The target is a DUF2158 domain-containing protein from Alphaproteobacteria.

Target sequence: MNETPWHMAYVEESKPDTYAPGAIVTLVTDGPDMAVIDHCAACNMVTVCWFDQNGYNEQVLPVEVLIDI

Starting antibody Fv, numbered sequentially along each chain: VH: EVQLVESGGGLVQPGGSLRLSCAASGFTISDYSMHWVRQAPGKGLEWVASINPKRGRTSYADSVKGRFTISADTSKNTAYLQMNSLRAEDTAVYYCARSDLGTIEGANYFDYWGQGTLVTVSS VL: DIQMTQSPSSLSASVGDRVTITCRASQSILNFLAWYQQKPGKAPKLLIYSTSNLASGVPSRFSGSRSGTDFTLTISSLQPEDFATYYCQQNYKLPFTFGQGTKVEIK

Modelled complex:
Amino acid sequence: MNETPWHMAYVEESKPDTYAPGAIVTLVTDGPDMAVIDHCAACNMVTVCWFDQNGYNEQVLPVEVLIDI
Amino acid sequence: EVQLVESGGGLVQPGGSLRLSCAASGFTISDYSMHWVRQAPGKGLEWVASINPKRGRTSYADSVKGRFTISADTSKNTAYLQMNSLRAEDTAVYYCARSDLGTIEGANYFDYWGQGTLVTVSS
Amino acid sequence: DIQMTQSPSSLSASVGDRVTITCRASQSILNFLAWYQQKPGKAPKLLIYSTSNLASGVPSRFSGSRSGTDFTLTISSLQPEDFATYYCQQNYKLPFTFGQGTKVEIK
């Protein structure tokens, strides 16, 4: 049963290109692990936060430079 | 004290294969991304491939996809580039480089480079 | 792919001159840009990362700046050891791409 190829690649759930708050992402080029605070789908910008040796950091990045992990 | 030493370059015929090594010292490669960047004689720099040894994630320039394979052996602190189906246009000095993963805006610049190894592909 | 276009391809200058090299990205890359110096027969050396930060050991006569998608490397007072080829590189997304280089020659 589970061997049946799944041809529902066109399922009605078209995932919007948004990350939920709390999702863990990194740079497509690799980088630190970051948590999503907010994703502005209309502007394709994601606010992320992370901790490093400088303490807490927060930055707004285009969605295109991020991947979930 | 950070040092990258490439080896394995040489003369090879078109269609041949060669394996480059990049031995790292002064740091642990699993904490960084490792890269191969090449420079044809008299030409500019061209990125070839990257690996994150900790995650095993790899990436390749379109010009080498399907022919080249980057890998890492963290127990030997060494990155590799397996080059198959070599062509004349692959003739270059091949540099190994590393990049930091620790900060977002400073990530992925090549802060240390080896001295390079020459690969010549000619019949 | 993001194309990085350097200008000029080469320049001649005298010791003490102020030298400016520009690099234009084909799209926004924020501050994800580095500059490298390469002398003949040597590996490239990182000069500037994240647009304007000097790499360790780089003299303060080097500086970097950005206006939109135009990036500038400035050498405030050219020294004999600065005659080299300079490359910009974007690390905004894959594939990593370099400018074609700018050769700085002695006049």

All structures and effects described here are computed, and none was measured in an experiment.

Problem 1. What does light N91R+F96L, in CDR-L3, do to the starting design?

Solution. Predicted affinity is higher, and this becomes the working design. Asn91 only grazed target Thr29, whereas Arg91 hydrogen-bonds to it through the backbone. Leu96 rests against Thr29 as Phe96 did, and heavy Ser33 gains a hydrogen bond to target Asp30. Neither swap can be credited alone.

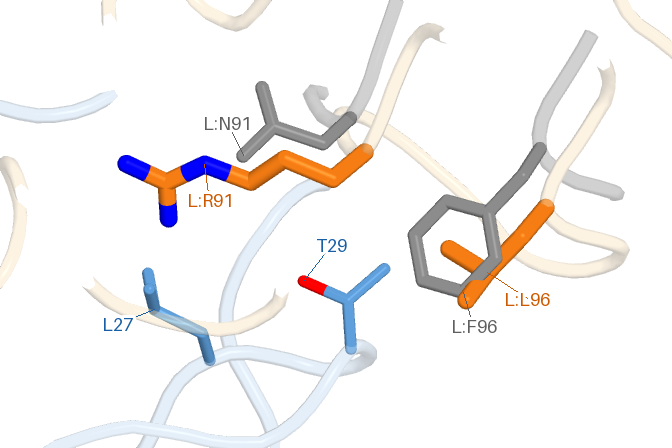
Light N91R+F96L beside target Leu27 and Thr29, with old side chains gray, new ones orange and target residues blue. In every panel, a dashed line is a polar contact in that particular model; a bond that most other predictions lack is treated as absent in the text.

Problem 2. How does heavy R57K+T103V compare with the working design?

Solution. Predicted affinity is about the same, so neither swap is kept. In CDR-H2, Lys57 hydrogen-bonds to the backbone of target Val28, which Arg57 only skimmed here. In CDR-H3, Val103 loosens the contact Thr103 had with target Asp52. Gain and loss may cancel.

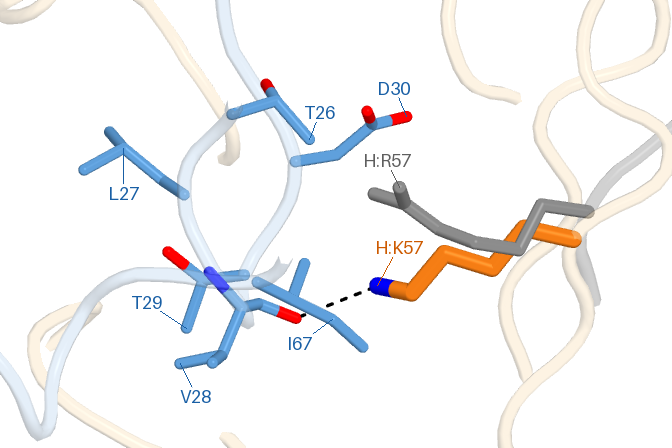
Heavy R57K near target Val28, Asp30 and Ile67.

Problem 3. What follows from heavy S33Y+I104Y?

Solution. No real change is predicted, and the working design stands. Tyr33 in CDR-H1 retains the hydrogen bond to target Asp30, though heavy Asn52 loses its own. Tyr104 in CDR-H3 covers target Leu27, Pro32 and Trp50 as isoleucine did, trading Met34 for Gln59 and Leu61. This greasy patch seems to accept either large side chain.

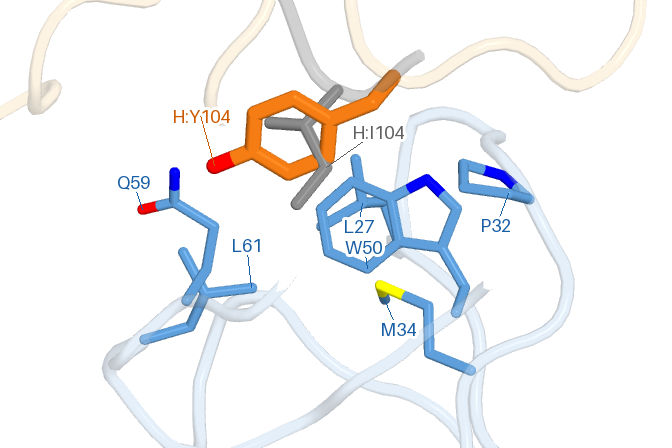
Heavy I104Y among target Leu27, Pro32, Met34, Trp50, Gln59 and Leu61.

Problem 4. Does heavy N108T plus light F32Y alter binding?

Solution. The pair is expected to help and is carried forward. Thr108 in CDR-H3 preserves asparagine's hydrogen bonds to the backbone of target Thr29 and Asp30. Tyr32 in CDR-L1 brushes target Val65 as well as Leu61. Such small differences do not explain the gain.

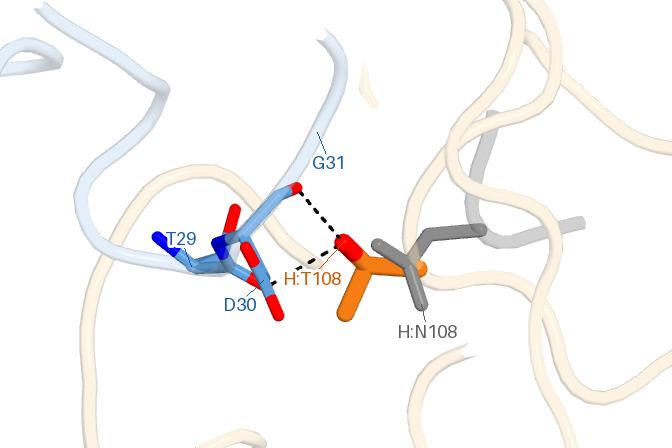
Heavy N108T beside target Thr29, Asp30 and Gly31.

Problem 5. What happens with heavy I104G?

Solution. This variant is predicted to bind more weakly and is dropped. Glycine makes a backbone hydrogen bond to target Asp52 but has no side chain to cover Pro32, Met34 and Trp50. Heavy Thr108 also loses its bonds to the target backbone. Uncovering the hydrophobic patch probably contributes to the loss.

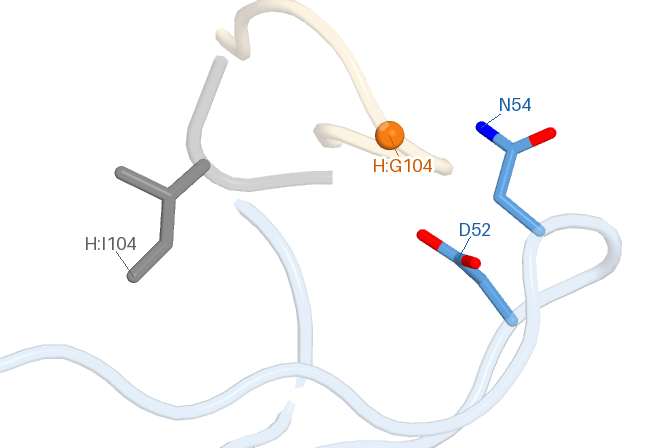
Heavy I104G near target Asp52 and Asn54, with the old binder laid onto the new pose.

Problem 6. What is the effect of heavy G102R plus light Y32R?

Solution. Predicted affinity is far lower, so both swaps are discarded. Like the residues they replace, both arginines merely skim the target, and neither forms a salt bridge. Heavy Ser33 and Thr108 lose hydrogen bonds to target Asp30 and Thr29, respectively. The bulky charges may unsettle the neighbouring loops.

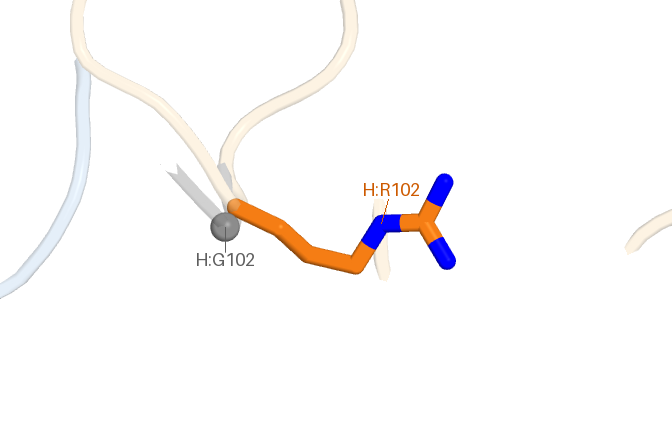
Heavy G102R, with no target residue near enough to be drawn.

Problem 7. How does light L96H fare?

Solution. It is expected to hurt badly, and Leu96 stays. Histidine still lies against target Thr29, but heavy Thr108 loses its contact there and its bonds to the backbone of Thr29 and Asp30. A polar ring may fit poorly where nonpolar leucine and phenylalanine both sat.

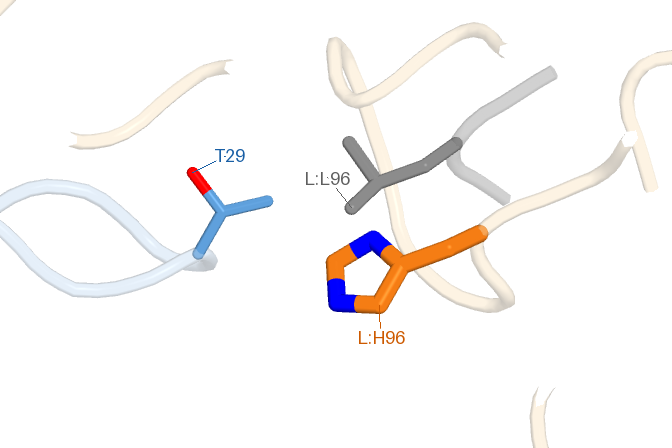
Light L96H against target Thr29.

Problem 8. What does light K93L do in CDR-L3?

Solution. The design is predicted to bind more tightly, and Leu93 is adopted. Lys93 bridged to target Glu64 in the starting model, but by this round it only grazes Val28 and Thr29. Leucine settles against Glu64, suggesting that close nonpolar contact is worth more here than an unpaired charge.

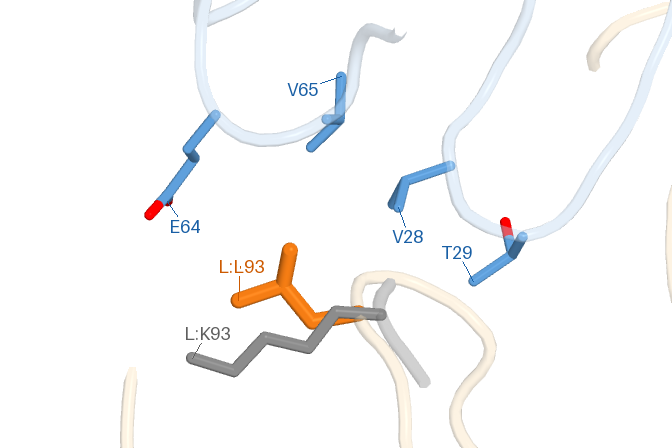
Light K93L near target Val28, Thr29, Glu64 and Val65.

Problem 9. What comes of heavy R57Y plus light L96V?

Solution. Much weaker binding is predicted, and the pair is set aside. Tyr57 exchanges a salt bridge with target Asp30 for a hydrogen bond to the Val28 backbone. The shorter Val96 has no stable contact with target Thr29, and several nearby hydrogen bonds disappear. This round cannot divide the loss between the swaps.

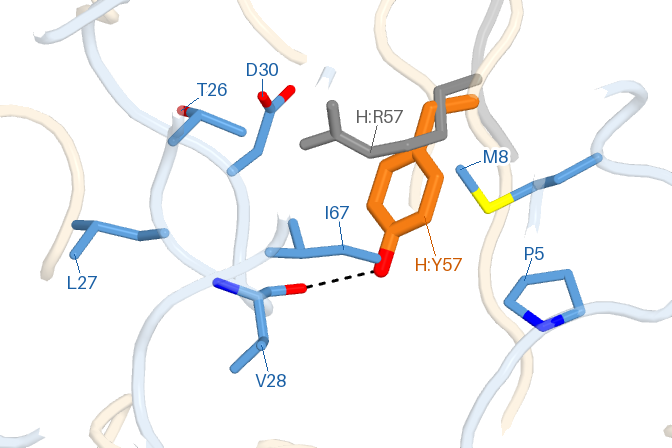
Heavy R57Y near target Thr26, Val28, Asp30 and Ile67.

Problem 10. How does heavy R55L plus light Y92S compare?

Solution. Predicted affinity is much lower, and the working design is unchanged. Leu55 in CDR-H2 gives up arginine's salt bridge to target Asp33 and its contact with Ile69. Ser92 in CDR-L3 appears too short to replace tyrosine, which hydrogen-bonded to target Glu64 and lay across Glu64 and Val65. Either loss could matter.

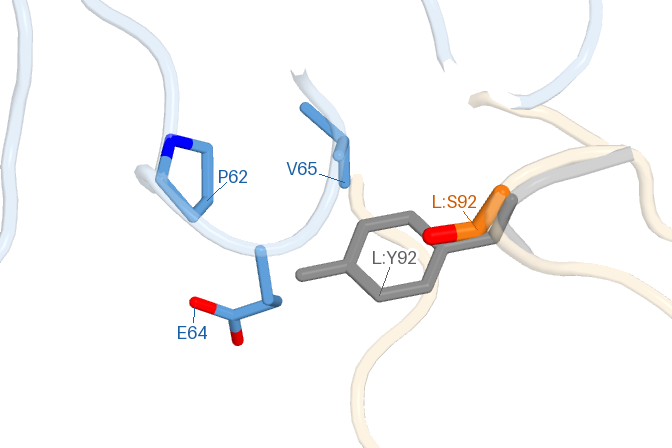
Light Y92S near target Pro62, Glu64 and Val65.

Problem 11. What if heavy T108N plus light L93K restores the starting residues at those positions?

Solution. The reversal is expected to hurt and is not kept. Asn108 hydrogen-bonds to target Thr29 but misses the Asp30 backbone, while Lys93 withdraws from target Glu64. This agrees with round 8 and leaves the separate worth of Thr108 unsettled.

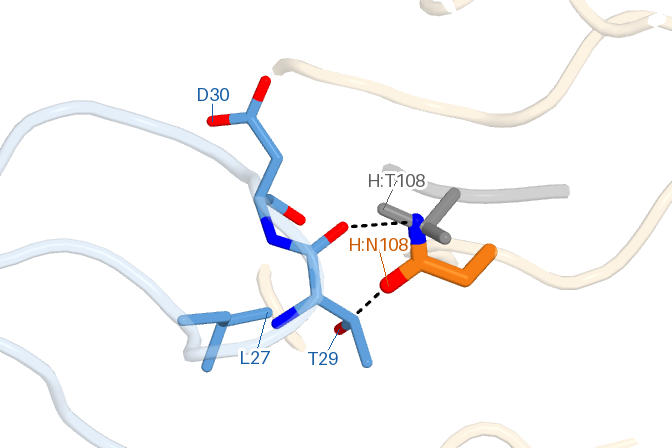
Heavy T108N near target Leu27, Thr29 and Asp30.

Problem 12. What does heavy R57V do on its own?

Solution. Predicted binding holds roughly steady, and Arg57 remains. Valine makes no lasting target contact, but heavy Arg55 takes over the salt bridge to target Asp30. Arg57 thus looks dispensable, so the loss in round 9 more likely reflects tyrosine's bulk or light L96V.

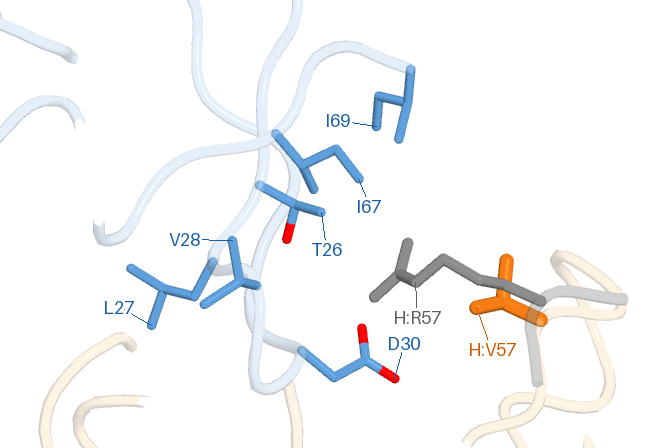
Heavy R57V near target Val28, Asp30 and Ile67.

Problem 13. Does light L93R make a difference?

Solution. Predicted affinity is lower, so leucine is retained. Arginine could in principle pair with target Glu64, yet it only brushes that residue, Val28 and Thr29. As with lysine, a flexible positive side chain seems a poor substitute for leucine's snug fit.

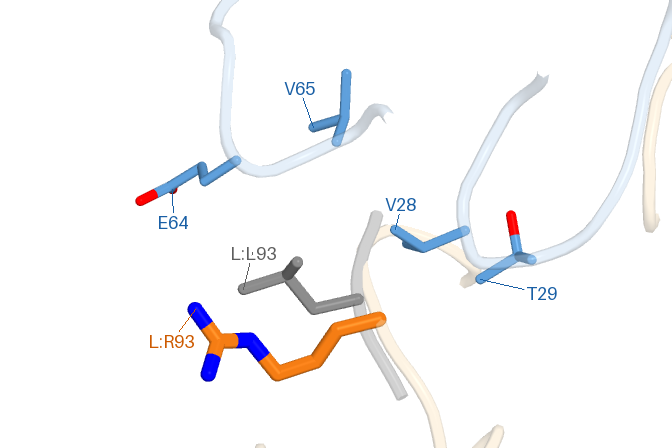
Light L93R near target Val28, Thr29, Glu64 and Val65.

Problem 14. What about light Q27V, in CDR-L1?

Solution. The prediction hardly moves, and the swap is left out. Gln27 only grazed target Glu64 and valine makes no stable contact, so there was probably little to lose at this edge.

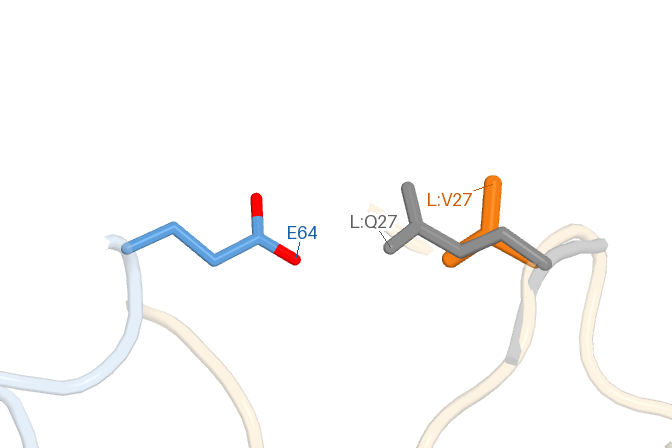
Light Q27V near target Glu64.

Problem 15. What is the outcome of heavy R55S?

Solution. Binding is predicted to be about the same, and the working design stands. Serine loses the salt bridge to target Asp33 and the contact with Ile69, while light Tyr92 gains contact with target Pro62. The bridge appears expendable, which points toward light Y92S in round 10, although that swap is never tested alone.

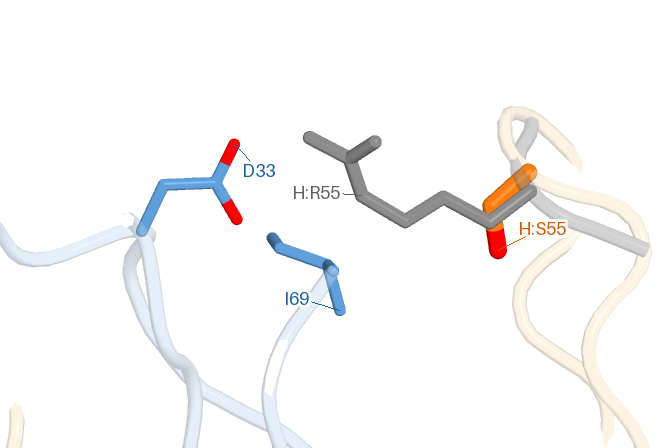
Heavy R55S near target Asp33 and Ile69.

Problem 16. How does heavy N52K+T108H fare?

Solution. The pair is predicted to bind far more weakly and is discarded. Asn52 in CDR-H2 hydrogen-bonded to target Asp30 and lay against it, whereas the longer lysine pairs with Asp33. His108 still bonds to the target Thr29 backbone and now bonds to Asp30 itself in place of its backbone. Larger residues may crowd this loop, but the contacts leave the size of the loss unexplained.

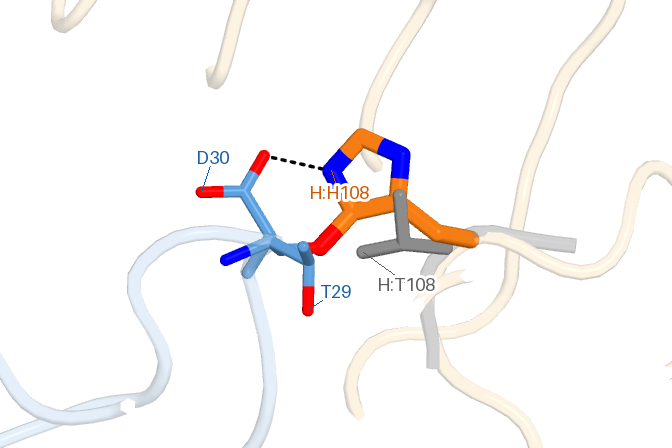
Heavy T108H beside target Thr29 and Asp30.

Problem 17. What does heavy L101P do in CDR-H3?

Solution. Predicted affinity is higher, and proline joins the working design. It touches target Asp30 and Gly31 more lightly than leucine did. Heavy Arg55 meanwhile takes over the Asp30 salt bridge from Arg57 and reaches target Thr26 and the Gly31 backbone. Similar shifts occur in round 13 without benefit, so the gain may instead come from proline stiffening the loop.

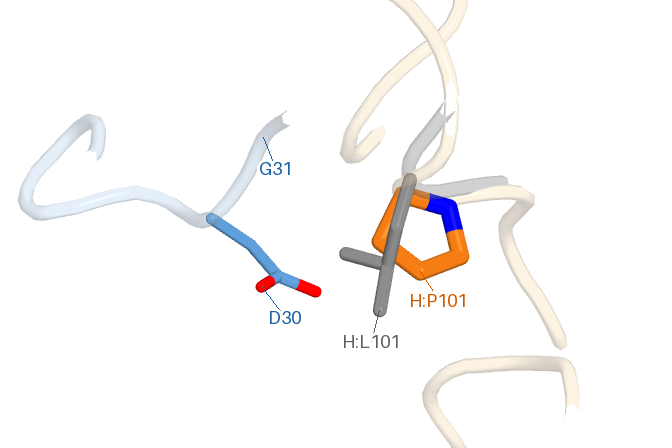
Heavy L101P beside target Asp30 and Gly31.

Problem 18. What does heavy R55K change?

Solution. Predicted affinity is essentially unchanged, and Arg55 stays. Lysine keeps the salt bridge to target Asp33 and the bond to the Gly31 backbone, but lets go of Thr26 and Asp30. As with serine, this position seems forgiving.

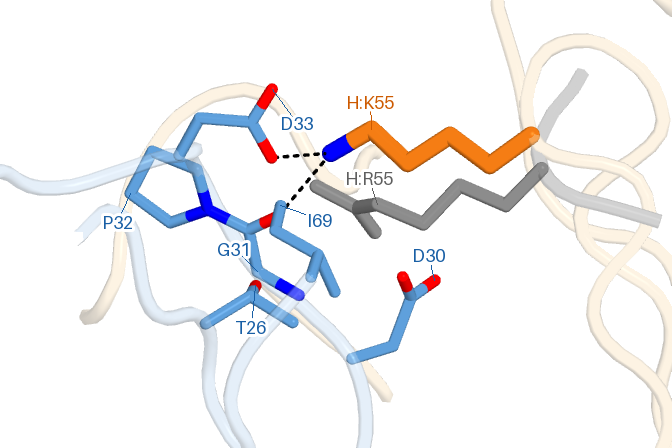
Heavy R55K near target Thr26, Asp30, Gly31 and Asp33.

The best design comes from round 17 and carries heavy L101P+N108T and light F32Y+N91R+K93L+F96L. It is predicted to bind far more tightly than the start, with a confidently modelled interface.

Final sequence: VH: EVQLVESGGGLVQPGGSLRLSCAASGFTISDYSMHWVRQAPGKGLEWVASINPKRGRTSYADSVKGRFTISADTSKNTAYLQMNSLRAEDTAVYYCARSDPGTIEGATYFDYWGQGTLVTVSS VL: DIQMTQSPSSLSASVGDRVTITCRASQSILNYLAWYQQKPGKAPKLLIYSTSNLASGVPSRFSGSRSGTDFTLTISSLQPEDFATYYCQQRYLLPLTFGQGTKVEIK

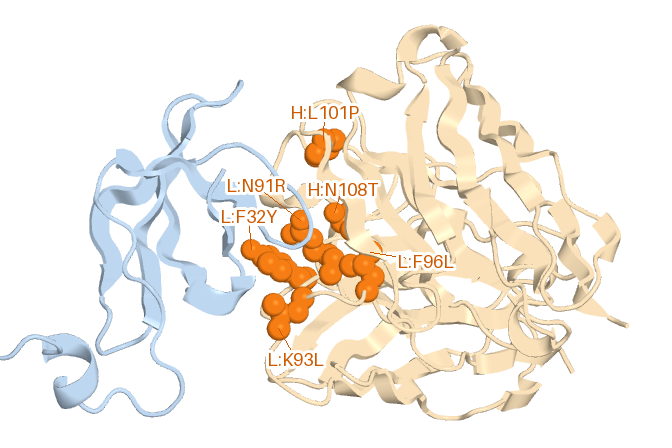
The final complex, with the target pale blue, the binder pale orange and side chains that differ from the start as orange spheres.

The predictions favor a binder that closely surrounds the target's Thr29 and Asp30 loop. Heavy Ser33, Asn52 and Thr108 and light Arg91 supply hydrogen bonds there, while nonpolar light Leu94 and Leu96 rest against Thr29. Beside the loop, target Leu27, Pro32, Met34 and Trp50 call for a large hydrophobic side chain at heavy 104. Target Glu64 and Val65 suit tyrosine at light 92 and leucine at light 93, and proline is preferred to leucine at heavy 101.

The salt bridges from heavy 55 and 57 look individually optional, and the target's acidic residues are no general invitation to add positive charge. The predictions argue against glycine at heavy 104, histidine at light 96, and lysine or arginine at light 93. On the less certain evidence of paired swaps, they also disfavor shrinking light 92 or 96 and placing larger, basic side chains at heavy 52, 102 or 108 or at light 32.